Biochemist: The binder covers a stretch of strands, loops and short helices on the ribosome maturation factor RimM from Sphingomonadales.

The target sequence is MSDRSVTLAVIIGAHGVTGEVRLKLFTDGVDSLKAHKRFNDGALTLKSVRDGPNGAIARFAEIADRTAAERVRGTELTVPRDALPPLAEGEYYHADLIGLPAVSTEGEALGSVVAVENFGAGDVIEIERPTGKRFMVPMFAVPEWGERVVIDAAFVE

The starting minibinder, 84 residues long, is GRLFPRFRRYPDDFIRADGVDEASARRFVDGLEEDARELAGRSRYADAALALVRAMRAAAGDPARQRAIMRQLRVLKIRLLEEQ

In silico complex, binder last:
Amino acid sequence: MSDRSVTLAVIIGAHGVTGEVRLKLFTDGVDSLKAHKRFNDGALTLKSVRDGPNGAIARFAEIADRTAAERVRGTELTVPRDALPPLAEGEYYHADLIGLPAVSTEGEALGSVVAVENFGAGDVIEIERPTGKRFMVPMFAVPEWGERVVIDAAFVE
Amino acid sequence: GRLFPRFRRYPDDFIRADGVDEASARRFVDGLEEDARELAGRSRYADAALALVRAMRAAAGDPARQRAIMRQLRVLKIRLLEEQ
Repeated sequence: MSDRSVTLAVIIGAHGVTGEVRLKLFTDGVDSLKAHKRFNDGALTLKSVRDGPNGAIARFAEIADRTAAERVRGTELTVPRDALPPLAEGEYYHADLIGLPAVSTEGEALGSVVAVENFGAGDVIEIERPTGKRFMVPMFAVPEWGERVVIDAAFVE
Repeated sequence: GRLFPRFRRYPDDFIRADGVDEASARRFVDGLEEDARELAGRSRYADAALALVRAMRAAAGDPARQRAIMRQLRVLKIRLLEEQ
């Protein structure tokens, strides 16, 4: 059982006067939130969510008016890591890679994963060496990940 | 970045064996790098970054070139973050 929480969104303000909130999503869209009924260890119960012009707009059972909605600005919406959909072979979540140690296929310790980005044609990860120097590696050059990421030595800087 | 997008290991369309020779692959990589430089010169950094990632993938078999392209991409990432 994992005790990790993963942040899926953050409340950025009230929307209207009936308790709706605006969300900045860290997921691909509102459907990812709809897959979860409860957030923050049960403190927030999602009633509805839809796309809006500046992010998603959501209603929670526990937030009934504008005053309550403003009070929760900055609250992160979290779920347990194990509530995320199961991964098929060869899949990964970005959240699972960030913070992992990195080693090369030749056994060299490289530092840790500090970011995962996608510029439109596949993921790249950013590695920070203990010196603070950083370099980026395409995810197809990562043959193995789990408790650490393994980087094809040909892509190591 | 995103919390949990998924990645599947499939060959990109440039690594497909049929119909692509080495000279065509080199011209494609060269063109994408030229596109990226032009786009970056117009401050279109997101479009330039996409062109660079495509160039890097198309340079399969040449890790030194792929690393050089990735170094350029990191520079563009910094500019993209400064615009946000």

How do they meet?

Structural biologist: The binder's helices 2 and 3 cover the target's Phe119, Met136, Pro138 and Phe140, with Glu117, Glu126 and Glu157 nearby. Its N-terminal loop runs past the target's Glu91 to Ala95. Every structure and binding outcome here is a prediction, with no measurement behind it.

Biochemist: Does R71Q improve binding to the target?

Structural biologist: No, it makes predicted binding far worse. The binder's Arg71, on helix 3, forms a salt bridge with the target's Glu157. Glutamine has no charge to offer, which probably matters, and the mutant finds no reliable pose.

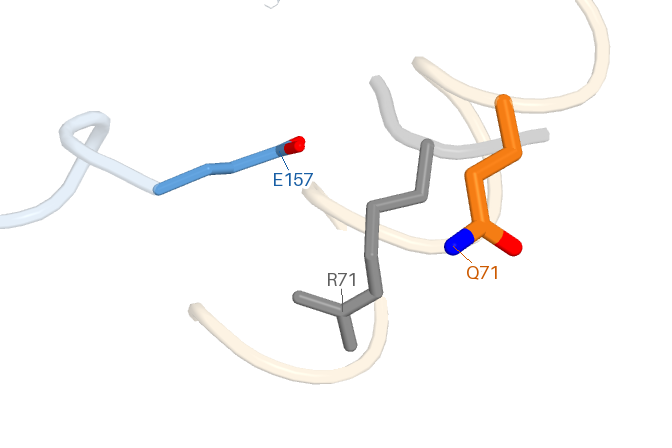
R71Q beside the target's Glu157, with the old side chain gray, the new one orange and target residues blue. The close-ups each come from a single predicted structure, whose polar contacts are dashed; the discussion ignores those that don't recur across predictions.

Biochemist: Say whether Y10Q raises binding.

Structural biologist: It does in the prediction, and this becomes the parent sequence. Tyr10, in the binder's loop, has no lasting target contact, and glutamine only brushes the target's Ala121 and Gly122. That hardly explains the gain.

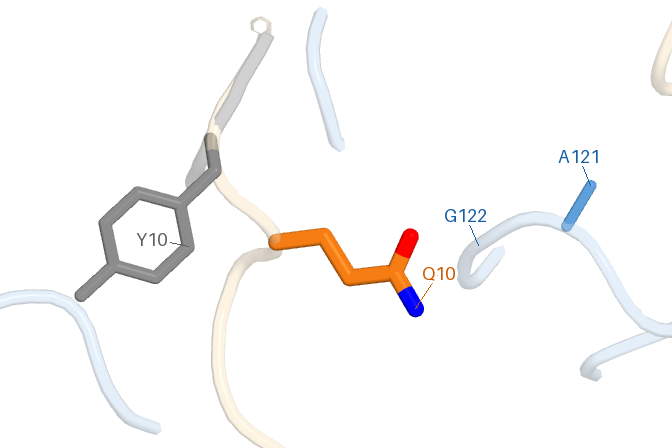
Y10Q near the target's Ala121 and Gly122, with the old binder laid onto the new pose.

Biochemist: Does the L50Y+R67Y mutant retain less affinity than the parent sequence?

Structural biologist: Yes, far less is predicted, and its placement is uncertain. In the parent, Leu50 on helix 2 rests against the target's Gly120. Arg67 on helix 3 hydrogen-bonds to the target's Ala154 backbone, lies against Phe155 and pairs with Glu157. Either added bulk or lost charge could be responsible.

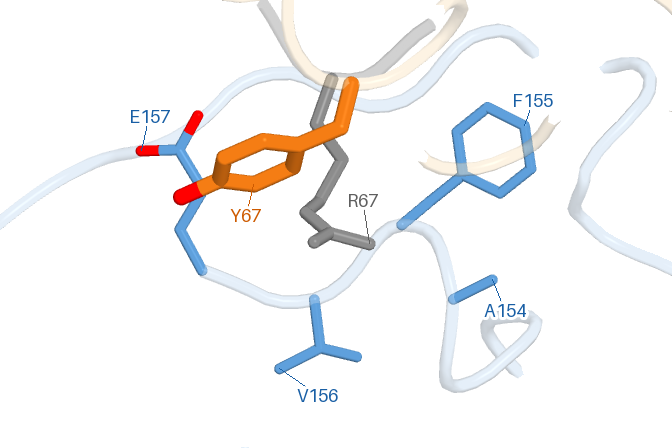
R67Y with the target's Ala154, Phe155 and Glu157.

Biochemist: If F7I went into the binder, would the complex be more or less stable?

Structural biologist: About equally stable, as modelled, so the parent stays. Phe7 in the binder's loop makes a backbone hydrogen bond with the target's Tyr92 and touches Asp123. Isoleucine only grazes that area, so those contacts seem dispensable.

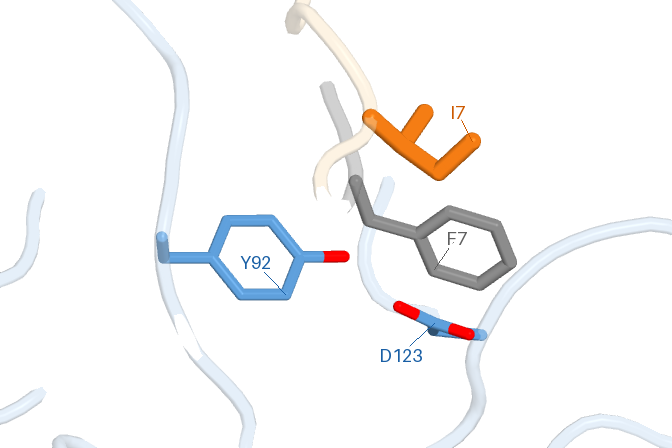
F7I near the target's Tyr92 and Asp123, with the old binder laid onto the new pose.

Biochemist: Does R8V improve binding?

Structural biologist: No, it's predicted to be roughly neutral. The binder's Arg8 forms a salt bridge with the target's Glu91, which valine scarcely reaches. A charge pair on a loop may be worth little when water competes for both partners.

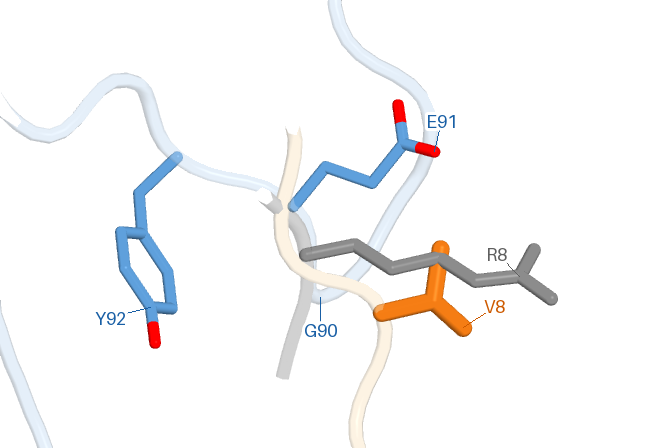
R8V beside the target's Gly90, Glu91 and Tyr92.

Biochemist: Say whether R6Q+R67D raises binding.

Structural biologist: It doesn't; predicted binding drops sharply, with no dependable pose. The parent's Arg6 lies against the target's Tyr93, while Arg67 pairs with the target's Glu157. Aspartate would put like charges together there, a plausible cause, though the edits aren't separated.

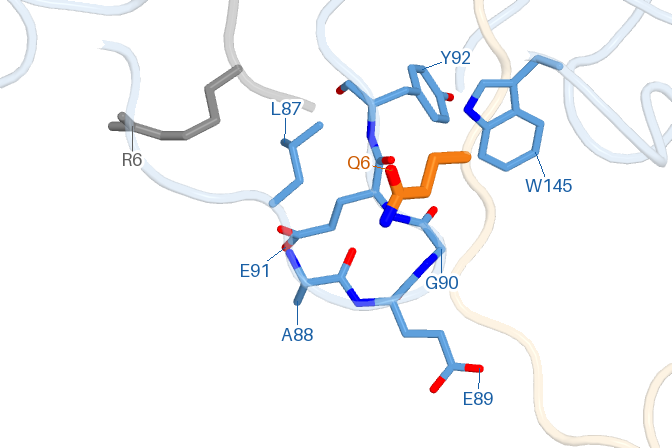
R6Q near the target's Glu91 and Tyr92, with the mutant laid onto the earlier design's pose.

Biochemist: Does G1Y+F4H retain less affinity than the parent sequence?

Structural biologist: No, it's expected to retain about the same. The binder's Gly1 hardly meets the target, whereas tyrosine leans on the target's Phe26. Binder position 4 trades packing against the target's Leu84 and Tyr93 for hydrogen bonds to Asp28 and His94. The loop rearranges without a net benefit.

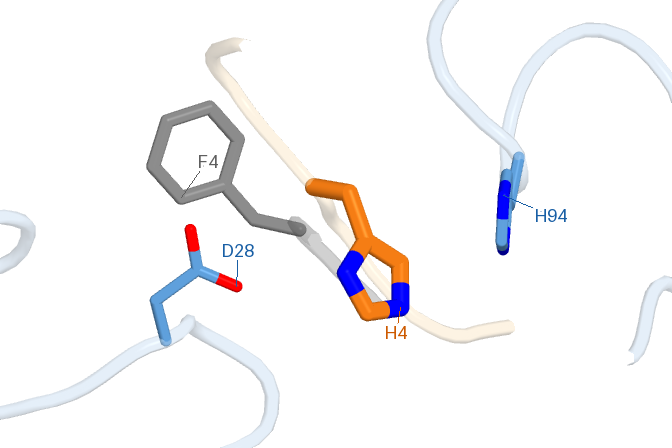
F4H with the target's Asp28 and His94, with the old binder laid onto the new pose.

Biochemist: With M70L, would the complex be more or less stable?

Structural biologist: More stable, by prediction, and this is the new parent sequence. Met70 on helix 3 contacts the target's Val124, Met136, Val137 and Pro138. Leucine keeps Met136 and Pro138, gives up the valines and reaches Phe155. A branched, less flexible side chain may suit this hydrophobic patch better. The gain comes despite the binder's Arg9 losing its hydrogen bond to the target's Val142 backbone.

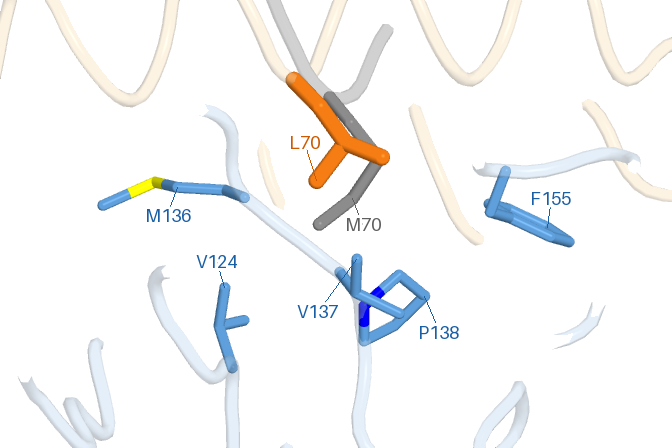
M70L among the target's Val124, Met136, Pro138 and Phe155.

Biochemist: Does R2N improve binding?

Structural biologist: No, the computed effect is roughly neutral. The binder's Arg2 skims the target's Thr7 and Phe26, while Asn2 makes backbone hydrogen bonds with His94 and Ala95. The binder's Arg6 meanwhile loses a salt bridge to the target's Glu91, so the changes may cancel.

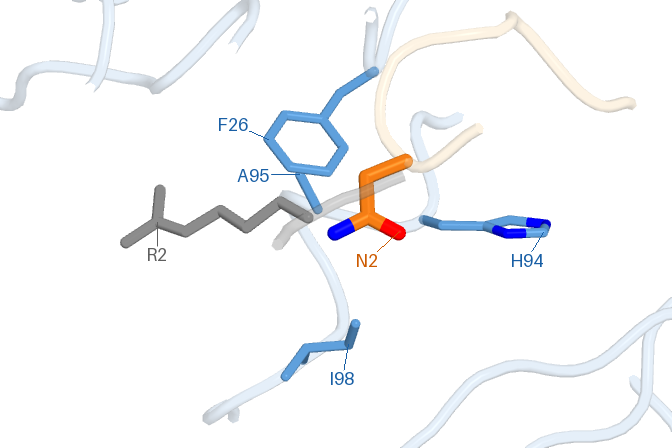
R2N near the target's Phe26, His94 and Ala95, with the old binder laid onto the new pose.

Biochemist: Say whether F7I+M56Y raises binding.

Structural biologist: It doesn't; it greatly lowers predicted binding and leaves the pose unresolved. The parent's Phe7 lies along the target's Tyr92, and Met56 on helix 2 meets the target's Pro138 and Phe140. F7I alone is neutral in the earlier parent, so suspicion falls on tyrosine, perhaps too bulky for position 56.

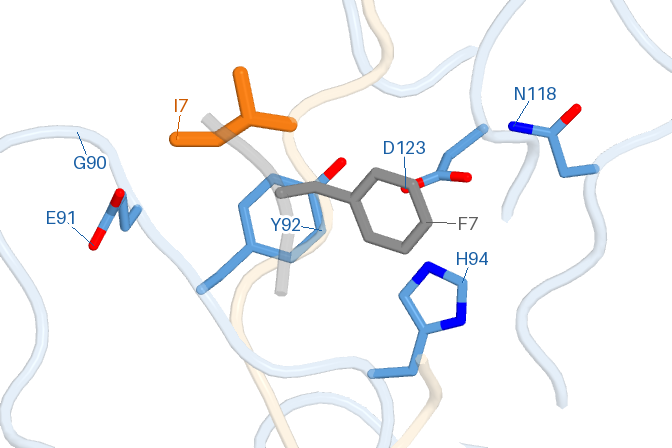
F7I near the target's Tyr92, His94 and Asp123, with the mutant laid onto the earlier design's pose.

Biochemist: Does L73M retain less affinity than the parent sequence?

Structural biologist: Yes, much less in the model. Leu73 on helix 3 sits against the target's Phe119 and Met136. Methionine is also hydrophobic, yet yields no trustworthy pose. Its longer, unbranched shape may fit poorly.

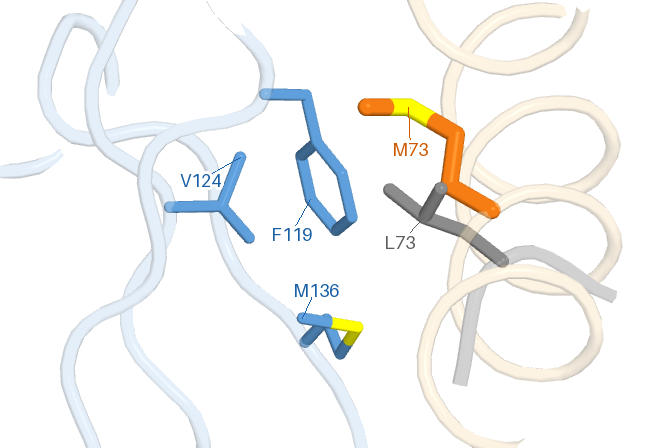
L73M with the target's Phe119, Val124 and Met136.

Biochemist: Would F7Y make the complex more or less stable?

Structural biologist: It's predicted to be about equally stable. Like the binder's Phe7, tyrosine bonds to the target's Tyr92 through the backbone and touches Asp123, though it loses His94. The added hydroxyl brings no apparent advantage.

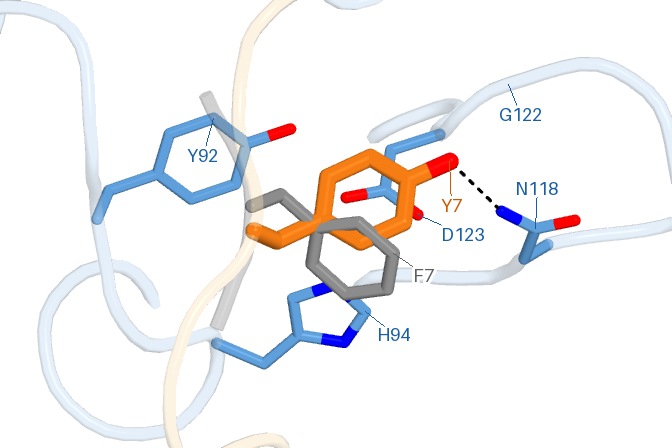
F7Y beside the target's Tyr92, His94 and Asp123.

Biochemist: Does V53F+R67I improve binding?

Structural biologist: No, computed binding is far worse. On helix 2, Val53 contacts the target's Phe119 and Ala121; phenylalanine leaves Phe119 and extends to Gly122 and Val124. The binder's Ile67 still touches the target's Phe155 and Glu157 but cannot make arginine's salt bridge or hydrogen bond. All three mutants lacking Arg67 fare badly, which suggests it matters, although each carries another edit.

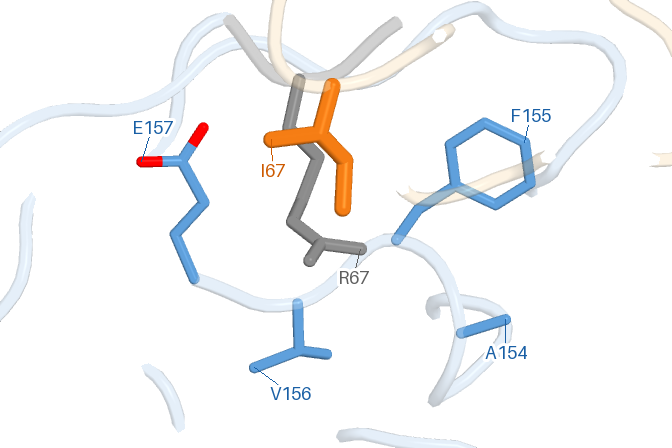
R67I with the target's Ala154, Phe155 and Glu157.

Biochemist: Say whether M56I raises binding.

Structural biologist: It doesn't; it lowers predicted binding. The binder's Met56 spans the target's Pro138 and Phe140, while isoleucine reaches only Phe140, and new contacts elsewhere don't compensate. Together with the tyrosine mutant, this suggests a need for a long, slender side chain.

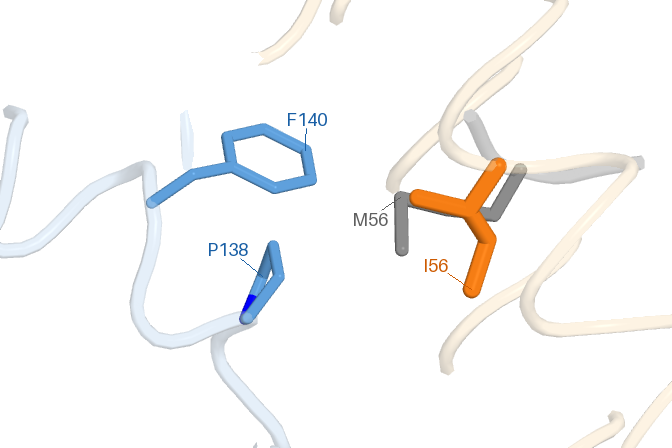
M56I beside the target's Pro138 and Phe140.

Biochemist: Does F4L+F7Y retain less affinity than the parent sequence?

Structural biologist: No, predicted affinity is about the same. The parent's Phe4 nestles against the target's Leu8, Thr27, Leu84 and Tyr93, and Phe7 bonds to the target's Tyr92. Both replacements make only glancing contact, while the binder's Arg2 gains a salt bridge to the target's Glu76. Again the loop seems adaptable.

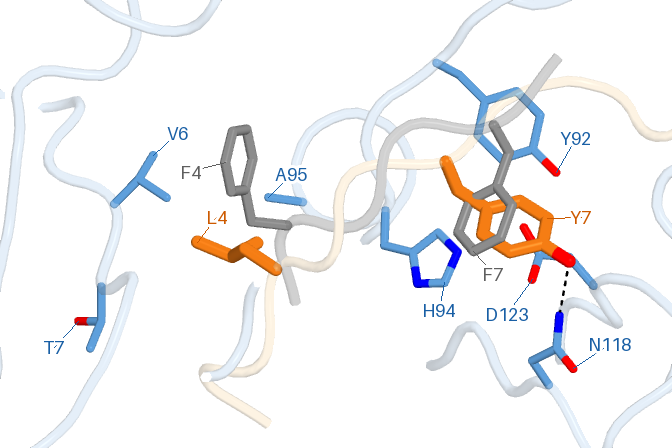
F4L+F7Y near the target's Thr7, Tyr92, His94 and Ala95.

Biochemist: If A49V went in, would the complex be more or less stable?

Structural biologist: Much less stable, according to the model. Either residue on helix 2 touches the target's Phe119. With valine, however, the binder's Leu50 loses the target's Gly120, and its Met56 and Arg57 lose the target's Phe140, though some contacts form elsewhere. The extra bulk probably nudges the helix out of place.

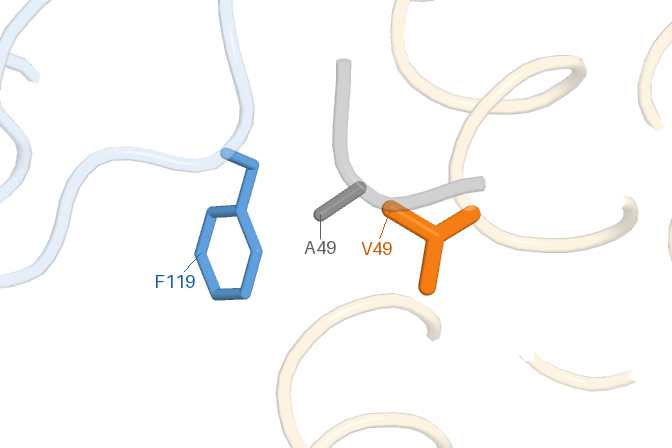
A49V against the target's Phe119.

Biochemist: Does R2M+Q10S improve binding?

Structural biologist: No, it's expected to be roughly neutral. The binder's Met2 rests on the target's Ala95, where arginine has only faint contacts nearby. Serine loses Gln10's light touch on the target's Gly122. The earlier gain at binder position 10 may therefore owe more to removing tyrosine than to adding glutamine.

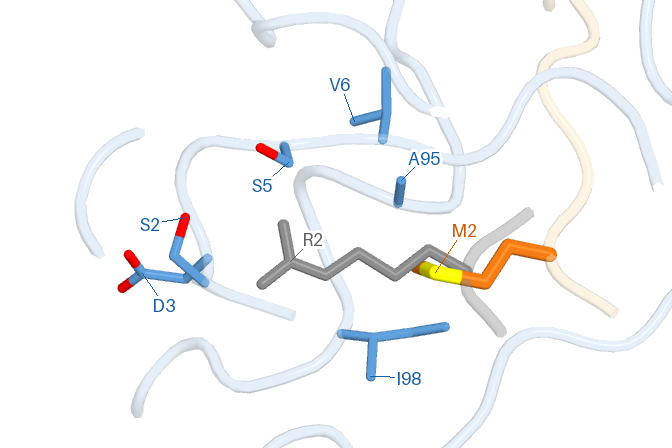
R2M near the target's Val6, Ala95 and Ile98.

Biochemist: Say whether F7I+L73V raises binding.

Structural biologist: It does, as predicted, and both edits enter the parent sequence. The binder's Ile7 keeps the backbone bond to the target's Tyr92 but loses His94 and Asp123. Val73, like leucine, contacts the target's Phe119 and Met136. The binder's Leu50 now reaches the target's Phe119 and Ala121, while its Val53 leaves Phe119. F7I's earlier neutrality points to the compact valine, but L73V is never tested alone.

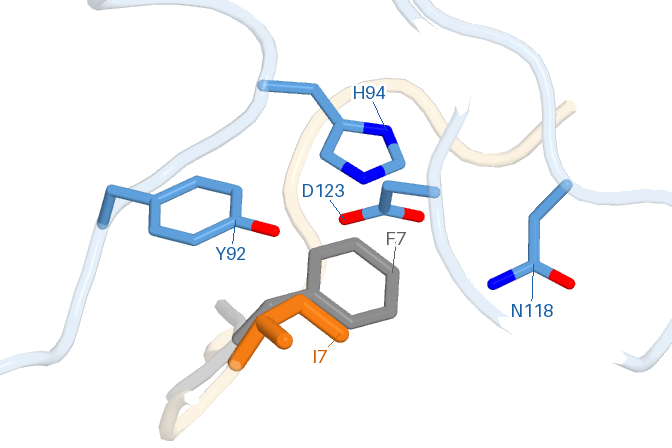
F7I with the target's Tyr92, His94 and Asp123.

Biochemist: Which design comes out best?

Structural biologist: That last mutant, carrying F7I+Y10Q+M70L+L73V. It is predicted to bind far better than the starting design, with a confidently modelled interface.

Its sequence is GRLFPRIRRQPDDFIRADGVDEASARRFVDGLEEDARELAGRSRYADAALALVRAMRAAAGDPARQRAILRQVRVLKIRLLEEQ

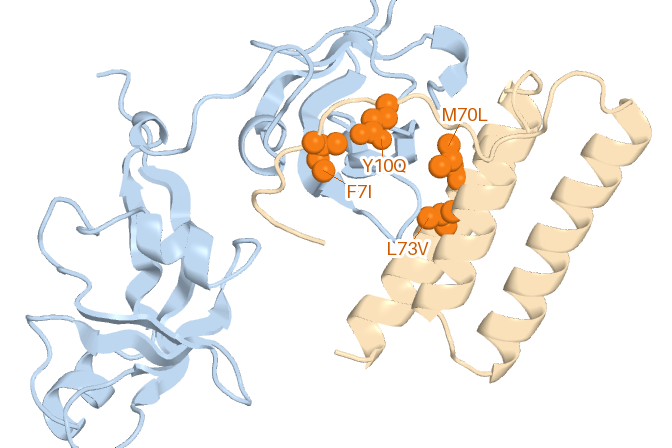
The final complex, with the target pale blue, the binder pale orange and side chains that differ from the start as orange spheres.

Biochemist: So what does this target want from a binder?

Structural biologist: The predictions favor closely fitted hydrophobic side chains on the two helices: a small Ala49 against the target's Phe119, a slender Met56 across Pro138 and Phe140, Leu70 against Met136, Pro138 and Phe155, and a compact, branched residue such as Val73 against Phe119 and Met136.

Around that patch they favor positive charge, with the binder's Arg71 and probably Arg67 facing the target's Glu157. The binder's Arg74 and Lys77 also pair with target glutamates, though neither is varied. The N-terminal loop tolerates many edits, with glutamine preferred to tyrosine at position 10.

They argue against removing the arginines that face the target's Glu157, and against valine at binder position 49, isoleucine at 56 or methionine at 73. Aromatic rings at 50, 53 or 56 also look risky, although that evidence comes only from paired edits.